Gll1082 protein: nanobody mutants at the tryptophan site

A tryptophan dominates this site: it lies in a target helix, and much of the nanobody's surface gathers around it. The target is the Gll1082 protein from Gloeobacter, and the sequence shown may be only one domain of it. The binder is a nanobody (VHH). All structures and outcomes here are computed, not measured, and any of them could be wrong.

Target sequence: MRAKKPEMAKAGASGVRGGAGEHDRYFVAVLPPGVIAQEVERIQQIFADHFASCGALRSPPHITLQPPFEWPAAEREWLEDCLLNFADKQPRFVVALSGFAAFPPRVIYIDVVANAALEALQISLAERFERVLGVVERSRSRRYVPHMTVAFRDLTQENFARAWPQFKDRPLSMEFAVHRLTLLMHGGGRWQVCKEFALQP
Starting binder sequence: QVQLVESGGGLVQAGGSLRLSCAASGSIFSIYRVGWYRQAPGKERELVAAIVIEYGITYYADSVKGRFTISRDNAKNTVYLQMNSLKPEDTAVYYCAAHDVVTKKTYWGQGTQVTVSS

Predicted structure:
Amino acid sequence: MRAKKPEMAKAGASGVRGGAGEHDRYFVAVLPPGVIAQEVERIQQIFADHFASCGALRSPPHITLQPPFEWPAAEREWLEDCLLNFADKQPRFVVALSGFAAFPPRVIYIDVVANAALEALQISLAERFERVLGVVERSRSRRYVPHMTVAFRDLTQENFARAWPQFKDRPLSMEFAVHRLTLLMHGGGRWQVCKEFALQP
Amino acid sequence: QVQLVESGGGLVQAGGSLRLSCAASGSIFSIYRVGWYRQAPGKERELVAAIVIEYGITYYADSVKGRFTISRDNAKNTVYLQMNSLKPEDTAVYYCAAHDVVTKKTYWGQGTQVTVSS
């Protein structure tokens, strides 16, 4: 794994604000509709209030497709153009959420029912990002485990042990149509929606 | 190290054309993409067009689509920007930038002035 890039200022003379010297952080995801998002946020809030895990609240509820990456601020329109052209050739599909699962000892998430369309989308997006943008994921895992995080890395092992028995058998069943991809950008300590791209009708 | 030398700038009437060149030398084997940026006085530097060297995939800002064409000649290690139907709004210093996918460094040319008179 490469270290986080410190690529700064190479592009800019002193006092010149060049996008090549500044990088923003992004990720690409599928977001649930408002009613489902509100229910997931309520669950995330339980982890913040009762298990000292606030990390999941630093982004809207989502299923990640492309993990966080850095991209030059001056080239944002290229990133958006890549996503636009990709998304408008991808079919819409339905996602089902069912119960809870974990990546012990730090992550609890809402499980995504096995979904061939979602898996194909993830693979195709990764291939497009590598070929068009030169953004390369960690190449070791071909296994994509889609999930909607409700407790994240600030969940202590002790609090995981307290929380997980309460959630592991808790029923949850929700379903939504995926009509778009969402680009999120990091700013001010949280992730915010930057732009959305419609899938093929 | 990578060195980039731009040429082809100048003064042109609105509606005219110019062709910019960006000649690359040095350790260029891991240069993945080359972009043309421009910066007008008092404005931020903006990406105008880019090309992925290996695949020839191109990008154009909306403001220049249909008027500008980026191309490459890999034998000469040169990237071109053909600028047609120039407008006064295209007046800026144009910079070539090359991005190295291995080192993550961006190398810049010195810039070339393009001035479009009305």
């Amino acid at each position: 794994m490469r270290a986080k890039k410190p690529e700064m200022a190479k592009a800019g003379a002193s006092g010149v604000r060049g996008g090549a010297g500044e990088h923003d952080r992004y990720f690409v995801a599928v977001l649930p509709p408002g009613v489902i998002a509100q229910e997931v946020e309520r669950i995330q809030q339980i982890f913040a209030d009762h298990f000292a895990s606030c990390g999941a609240l630093r982004s809207p509820p989502h299923i990640t497709l492309q993990p966080p990456f850095e991209w030059p601020a001056a080239e944002r329109e290229w990133l958006e153009d890549c996503l636009l052209n990709f998304a408008d050739k991808q079919p819409r599909f339905v996602v089902a959420l069912s119960g809870f699962a974990a990546f012990p000892p730090r992550v609890i998430y809402i499980d995504v029912v096995a979904n061939a369309a979602l898996e194909a989308l993830q693979i195709s997006l990764a291939e497009r990002f590598e070929r068009v943008l030169g953004v390369v994921e960690r190449s070791r895992s071909r296994r994509y485990v889609p999930h909607m995080t409700v407790a994240f890395r600030d969940l202590t092992q002790e609090n995981f042990a307290r929380a997980w028995p309460q959630f592991k058998d808790r029923p949850l069943s929700m379903e939504f149509a995926v009509h778009r991809l969402t680009l999120l950008m990091h700013g001010g300590g949280r992730w915010q929606v930057c732009k959305e791209f419609a899938l093929q009708p | 190290q990578v060195q980039l030398v731009e040429s082809g700038g100048g003064l042109v009437q609105a509606g005219g054309s110019l062709r910019l060149s960006c000649a690359a030398s040095g350790s260029i084997f891991s240069i993945y993409r080359v972009g043309w940026y421009r910066q007008a006085p008092g404005k931020e530097r903006e990406l105008v067009a880019a090309i992925v060297i290996e695949y020839g995939i191109t990008y154009y800002a909306d403001s220049v689509k249909g008027r500008f064409t980026i191309s490459r000649d890999n034998a000469k290690n040169t990237v071109y920007l053909q600028m047609n139907s120039l407008k006064p709004e295209d007046t800026a210093v144009y910079y070539c930038a090359a991005h190295d996918v291995v080192t993550k460094k961006t190398y810049w040319g010195q810039g070339t002035q393009v001035t479009v008179s009305s």

Both chains are numbered sequentially, so binder numbers don't follow an antibody scheme. The tryptophan is the target's Trp78. In the starting model it is touched by the binder's Arg33 (CDR1), Leu47 (framework) and Ala50, Val52 and Tyr59 (all CDR2). Around it the target offers Trp71, another broad aromatic surface, and the acidic Glu75, Glu77 and Asp81. Further along are Glu130, Arg131, Val132 and Gly134, met by the binder's Tyr32 (CDR1) and by Tyr55 and Ile57 (CDR2). Arg33 also forms a salt bridge with Glu75. Each mutant below is compared with the baseline, meaning the best design so far.

As a result of Y32N and Y59W together, predicted affinity toward the target is gained, by a large margin, and both mutations enter the baseline. In CDR1, Tyr32 hydrogen-bonds to the backbone of the target's Glu130 and Arg131 and rests on Gly134; Asn32 instead hydrogen-bonds to the backbone of Gly134. In CDR2, Tyr59 lies against Glu77, Trp78 and Asp81, while Trp59 keeps the first two and hydrogen-bonds to Asp81. A larger aromatic that can also hydrogen-bond plausibly suits this mix of tryptophan and acid, but the mutations come as a pair and the gain can't be divided between them.

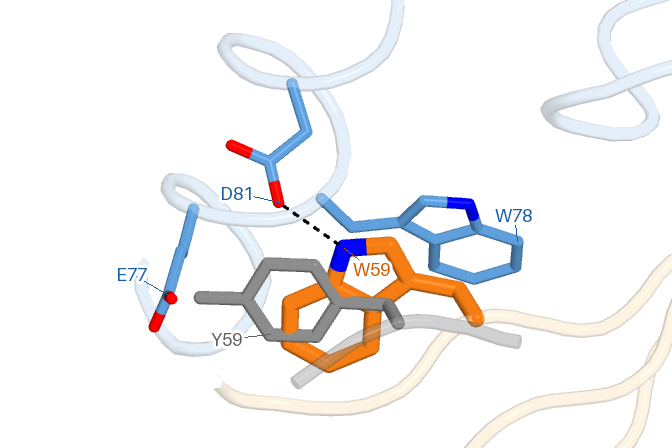
Close-up of Y59W, with the old side chain in gray, the new one in orange and the target's Glu77, Trp78 and Asp81 in blue. Here and below, any dashes link polar atoms that lie close in one sampled model; a bond that most other predictions lack is treated as absent in the text.

After Y55R, the binder likely binds much more loosely, and the baseline keeps Tyr55. This CDR2 tyrosine hydrogen-bonds to the target's Glu130 and lies against both Glu130 and Arg131. Arg55 still touches Arg131 but no longer contacts Glu130. The likely problem is charge: two positive side chains now sit close together, and the modelled pose shows no contact with the nearby acid to offset that.

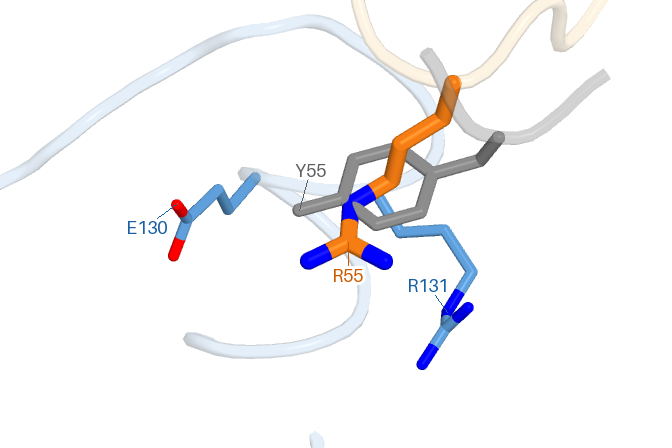
Close-up of Y55R, with the target's Glu130 and Arg131.

Mutant: I57T; predicted classification: affinity-enhancing. The gain is a plain one, and Thr57 joins the baseline. Ile57, in CDR2, makes only nonpolar contact with the target's Arg131 and Val132. Thr57 still touches Val132, and its side chain hydrogen-bonds to the backbone of Arg131. A small side chain with both a methyl and a hydroxyl group probably fits a spot that is part greasy and part polar.

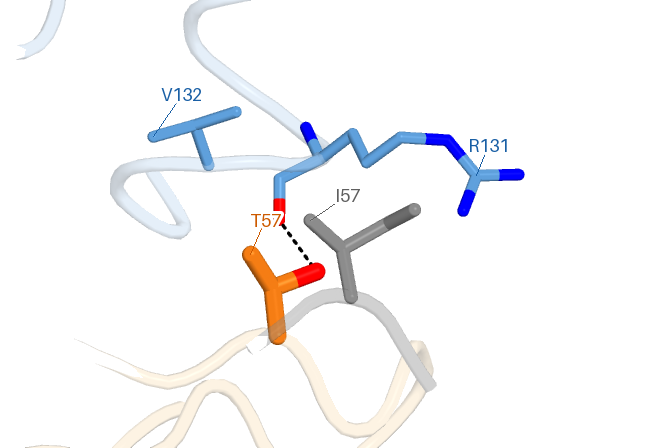
Close-up of I57T, with the target's Arg131 and Val132.

The N32A, W59Y variant shows poorer predicted binding, so neither mutation is kept. Asn32 loses its hydrogen bond to the backbone of the target's Gly134, as alanine has no polar group to offer and makes only slight contact there. Tyr59 keeps its place against Trp78 but gives up Glu77 and the hydrogen bond to Asp81. Both changes remove polar contact, which may explain the drop, though the pair doesn't show which matters more.

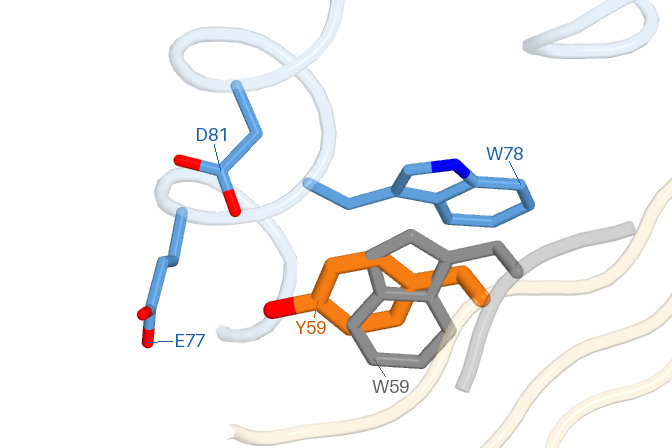
Close-up of W59Y, with the target's Glu77, Trp78 and Asp81.

As a result of W59F, predicted affinity toward the target is lost, and Trp59 stays in the baseline. Here position 59 changes alone. Phe59 still lies against the target's Glu77, Trp78 and Asp81, but the hydrogen bond to Asp81 is gone, since a phenylalanine ring has no polar group to make one. The backbone of the binder's Asp62 picks up a hydrogen bond to Glu77, apparently without making up the difference. The inference is that aromatic contact alone isn't enough here.

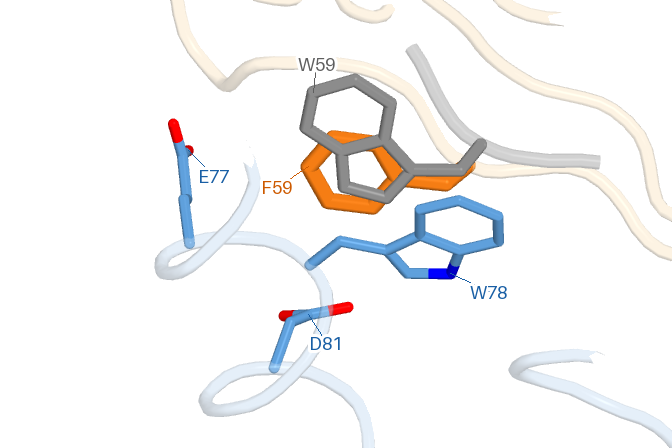
Close-up of W59F, with the target's Glu77, Trp78 and Asp81.

After R33Q, the binder likely binds far more loosely, and Arg33 remains. In the baseline this CDR1 arginine rests on the target's Trp71 and Trp78 and forms a salt bridge with Glu75. For Gln33 the model doesn't settle on a trustworthy placement, so its new contacts can't be read. What is certain is that glutamine carries no charge, so it can't replace the salt bridge, and that loss probably contributes.

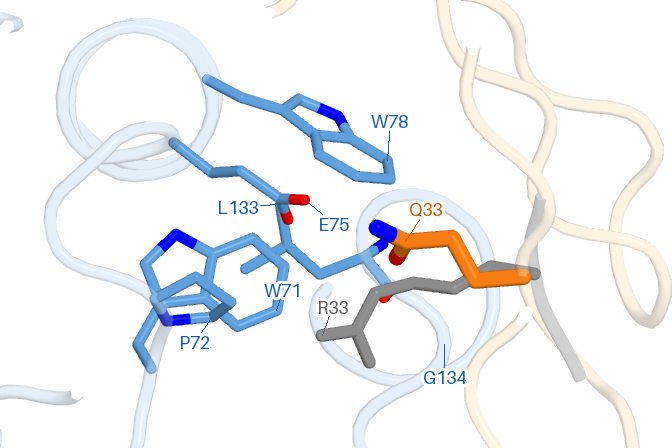
Close-up of R33Q laid onto the earlier design's pose, with the target's Trp71, Pro72, Glu75, Trp78, Leu133 and Gly134.

Mutant: R33H; predicted classification: affinity-enhancing, again by a plain step. His33 enters the baseline. It touches the target's Trp71 and Trp78 as Arg33 does, adds Pro72, and has a hydrogen bond to Glu75 where the salt bridge was. An aromatic ring that can also hydrogen-bond seems well matched to two tryptophans beside an acid. The pose shifts too, and Asn32 now hydrogen-bonds to the backbone of Leu133 rather than that of Gly134, so the ring may not account for the whole gain.

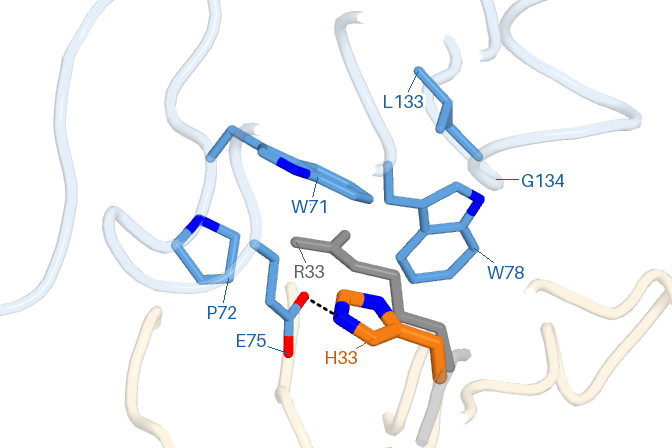
Close-up of R33H, with the target's Trp71, Pro72, Glu75, Trp78, Leu133 and Gly134.

The W59Y, T106N variant shows poorer predicted binding, and the baseline is unchanged. Tyr59 again keeps Trp78 while losing Glu77 and the hydrogen bond to the target's Asp81. In CDR3, Thr106 makes only marginal contact with the target's His23; at Asn106 the binder's backbone hydrogen-bonds to the backbone of Ala20. That added bond evidently doesn't rescue the mutant. The lost contacts at position 59 are a reasonable suspect, but the effect of T106N alone is unknown.

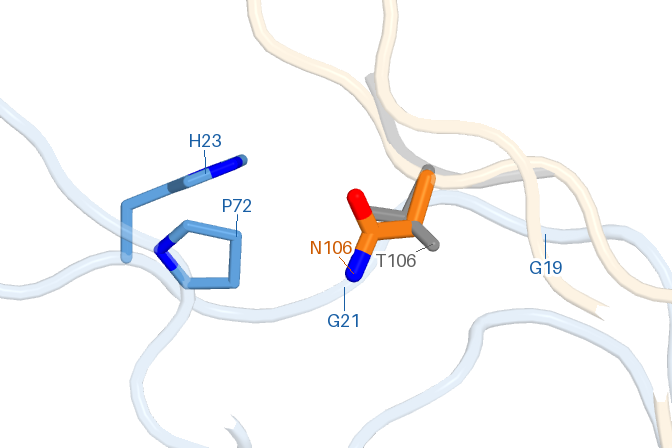
Close-up of T106N, with the old binder laid onto the new pose and the target's Gly19, Gly21, His23 and Pro72.

As a result of W59L, predicted affinity toward the target is lost, this time heavily, and Trp59 stays. Leu59 touches the target's Trp78 but no longer reaches Glu77 or hydrogen-bonds to Asp81. Leucine is nonpolar, like phenylalanine, but also smaller and without a ring. It therefore probably gives up both things tryptophan offers here, the broad aromatic face and the polar contact.

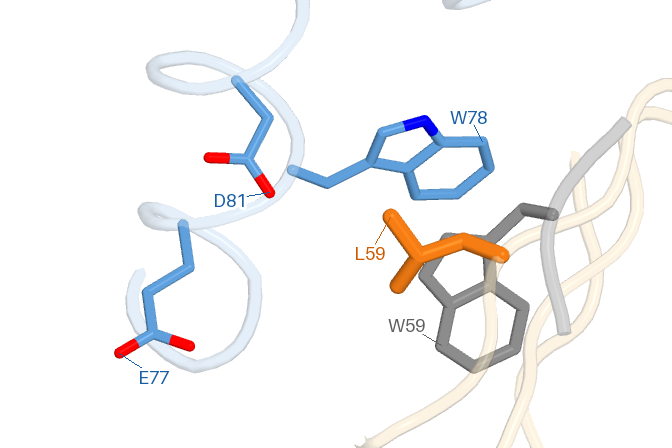
Close-up of W59L, with the target's Glu77, Trp78 and Asp81.

After V52M, the binder likely binds about as before, and the baseline keeps Val52. This CDR2 valine touches the target's Trp78 and Leu133. Met52 leaves both and lies against Val132 and Gly134 instead. One nonpolar side chain replaces another, and one set of largely nonpolar contacts is exchanged for another, which fits the flat result.

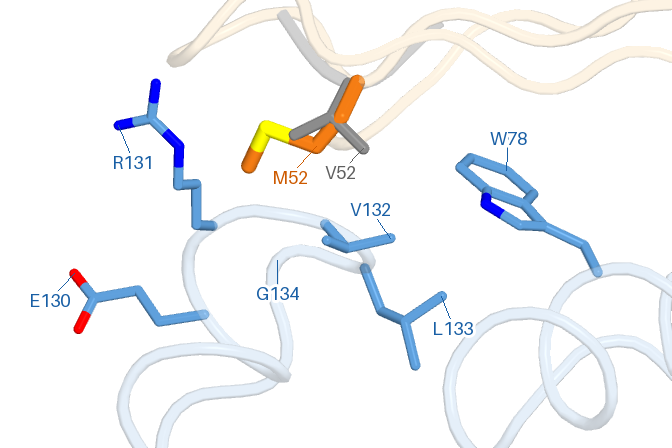
Close-up of V52M, with the target's Trp78, Glu130, Arg131, Val132, Leu133 and Gly134.

Mutant: N32L; predicted classification: affinity-reducing. Asn32 stays in the baseline, where it hydrogen-bonds to the backbone of the target's Leu133 and rests on Gly134. Leu32 has no polar group to keep that bond, and it makes only faint contact with Gly134. With position 32 changed alone, the result suggests that the polar contact is worth more here than extra greasy bulk.

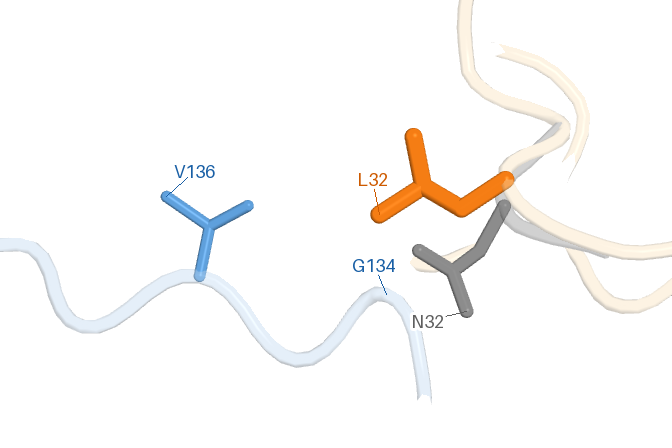
Close-up of N32L, with the old binder laid onto the new pose and the target's Gly134 and Val136.

The T57F, W59F variant shows much poorer predicted binding, and both mutations are dropped. Phe57 still touches the target's Val132 but loses the hydrogen bond to the backbone of Arg131. Phe59 still touches Glu77 and Trp78 but loses the one to Asp81. Two polar contacts go at once, in line with the large drop. W59F also scores poorly alone, in an earlier baseline, but T57F has no trial of its own, so its share is uncertain.

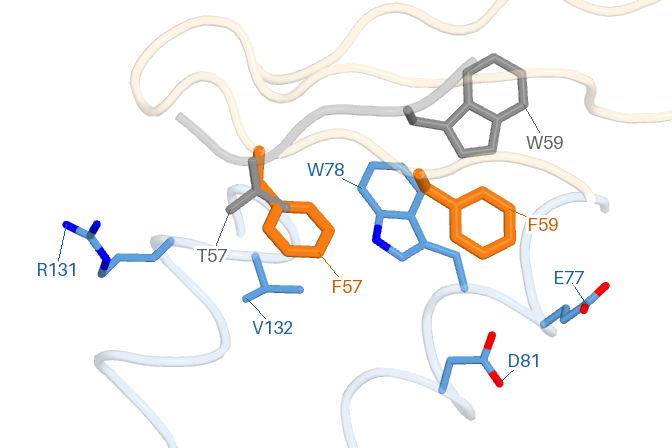
Close-up of W59F and T57F, with the target's Glu77, Trp78, Asp81, Arg131 and Val132.

As a result of T57P, predicted affinity toward the target is lost, and Thr57 stays. Pro57 keeps contact with the target's Val132, but its side chain can't hydrogen-bond to the backbone of Arg131. The pose also moves, and the neighbouring Tyr55 trades its contact with Arg131 for one with Gly134. The missing hydroxyl is the simplest explanation, though proline also stiffens the loop, and the two effects can't be separated.

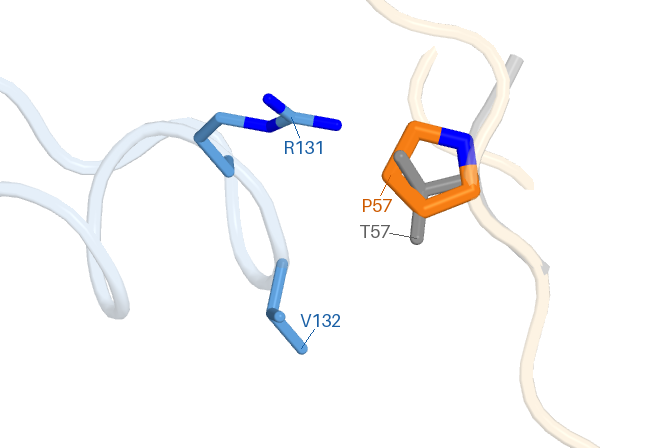
Close-up of T57P, with the old binder laid onto the new pose and the target's Arg131 and Val132.

After N32L and Y55N together, the binder likely binds far more loosely, and the baseline keeps Asn32 and Tyr55. Leu32 rests on the target's Gly134 but loses the hydrogen bond to the backbone of Leu133. Asn55 hydrogen-bonds to the backbone of Arg131, yet gives up the tyrosine's hydrogen bond to Glu130 and its broad contact with both residues. Asparagine has no ring to cover that surface, which may add to the harm already seen with N32L alone.

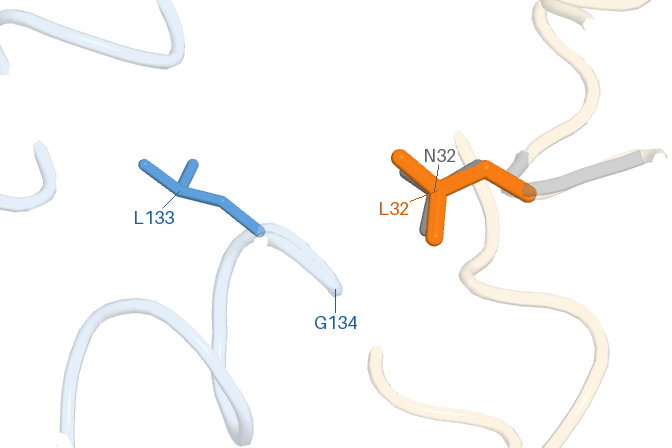
Close-up of N32L, with the old binder laid onto the new pose and the target's Leu133 and Gly134.

Mutant: H99T; predicted classification: affinity-neutral. The mutation isn't carried forward. His99, in CDR3, hydrogen-bonds to the target's His23 and lies against His23 and Pro72. Thr99 only grazes those two and Glu75. The contacts alone would suggest a loss, so they don't explain the result; perhaps this edge of the interface contributes little.

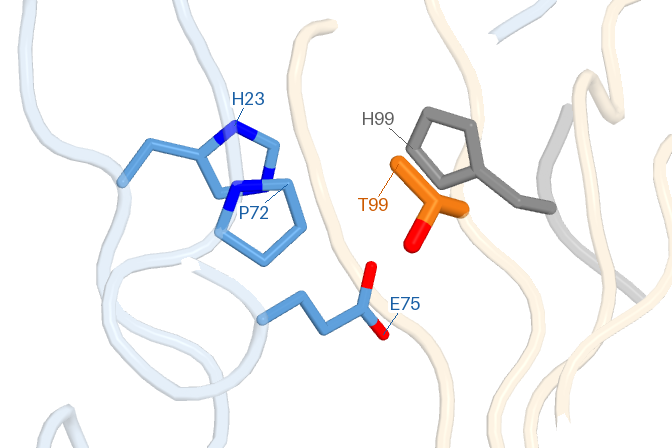
Close-up of H99T, with the target's His23, Pro72 and Glu75.

The A50Q variant shows far poorer predicted binding, and Ala50 stays. This small CDR2 residue sits directly against the target's Trp78. The model gives no reliable placement for Gln50, so no new contacts can be described. Glutamine is both larger and more polar than alanine, and probably doesn't suit a tight place beside a tryptophan.

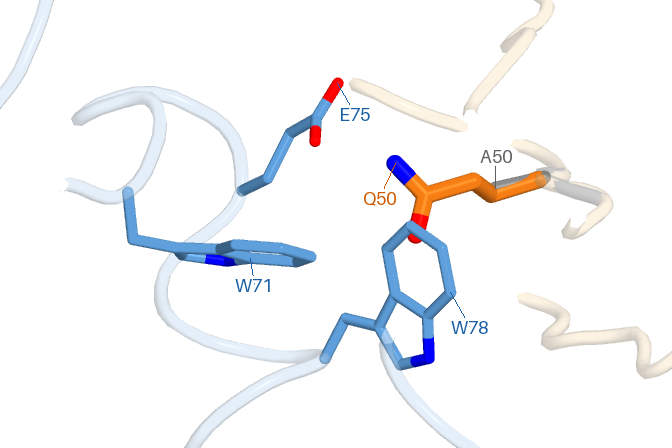
Close-up of A50Q laid onto the earlier design's pose, with the target's Trp71, Glu75 and Trp78.

The best design overall is therefore the baseline reached with R33H. It carries Y32N, R33H, I57T and Y59W, and is predicted to bind far better than the starting nanobody.

Final binder sequence: QVQLVESGGGLVQAGGSLRLSCAASGSIFSINHVGWYRQAPGKERELVAAIVIEYGTTWYADSVKGRFTISRDNAKNTVYLQMNSLKPEDTAVYYCAAHDVVTKKTYWGQGTQVTVSS

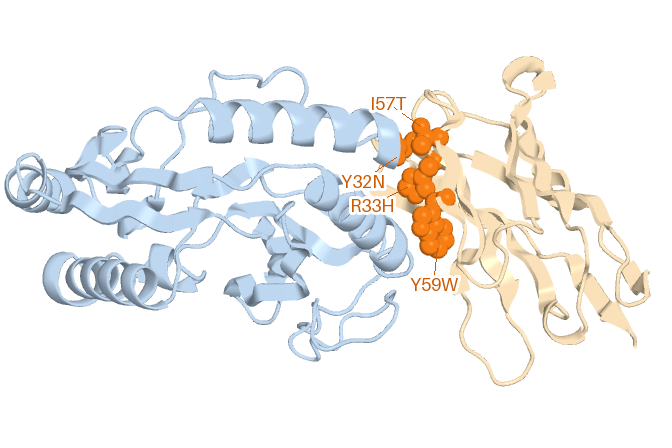
The whole final complex, with the target in pale blue, the binder in pale orange and the side chains that differ from the start as orange spheres.

Taken together, the predictions favor a binder that meets the target's tryptophans with aromatic side chains that can also hydrogen-bond to the acids beside them. At position 59 that means tryptophan, against Trp78 and Asp81: phenylalanine and leucine are both poorer alone, and tyrosine is poorer in each pair that contains it. At position 33 histidine is favored over arginine, and glutamine is strongly disfavored. Position 50, against Trp78, favors small alanine over glutamine.

Along the target's stretch from Glu130 to Gly134, the predictions favor small polar side chains that reach its backbone: threonine at 57, ahead of isoleucine and proline, and asparagine at 32, ahead of leucine. The cases against phenylalanine at 57 and against alanine or the original tyrosine at 32 are weaker, because those were only compared alongside changes at 59. Position 55 favors tyrosine, which serves both Glu130 and Arg131. Arginine there is best avoided, and asparagine looks poor but was only tried with N32L. Positions 52 and 99 seem more tolerant, at least of methionine and threonine respectively. The main things to avoid are a positive charge beside Arg131, a bulky polar side chain at 50, and purely greasy replacements where a hydrogen bond is already in place.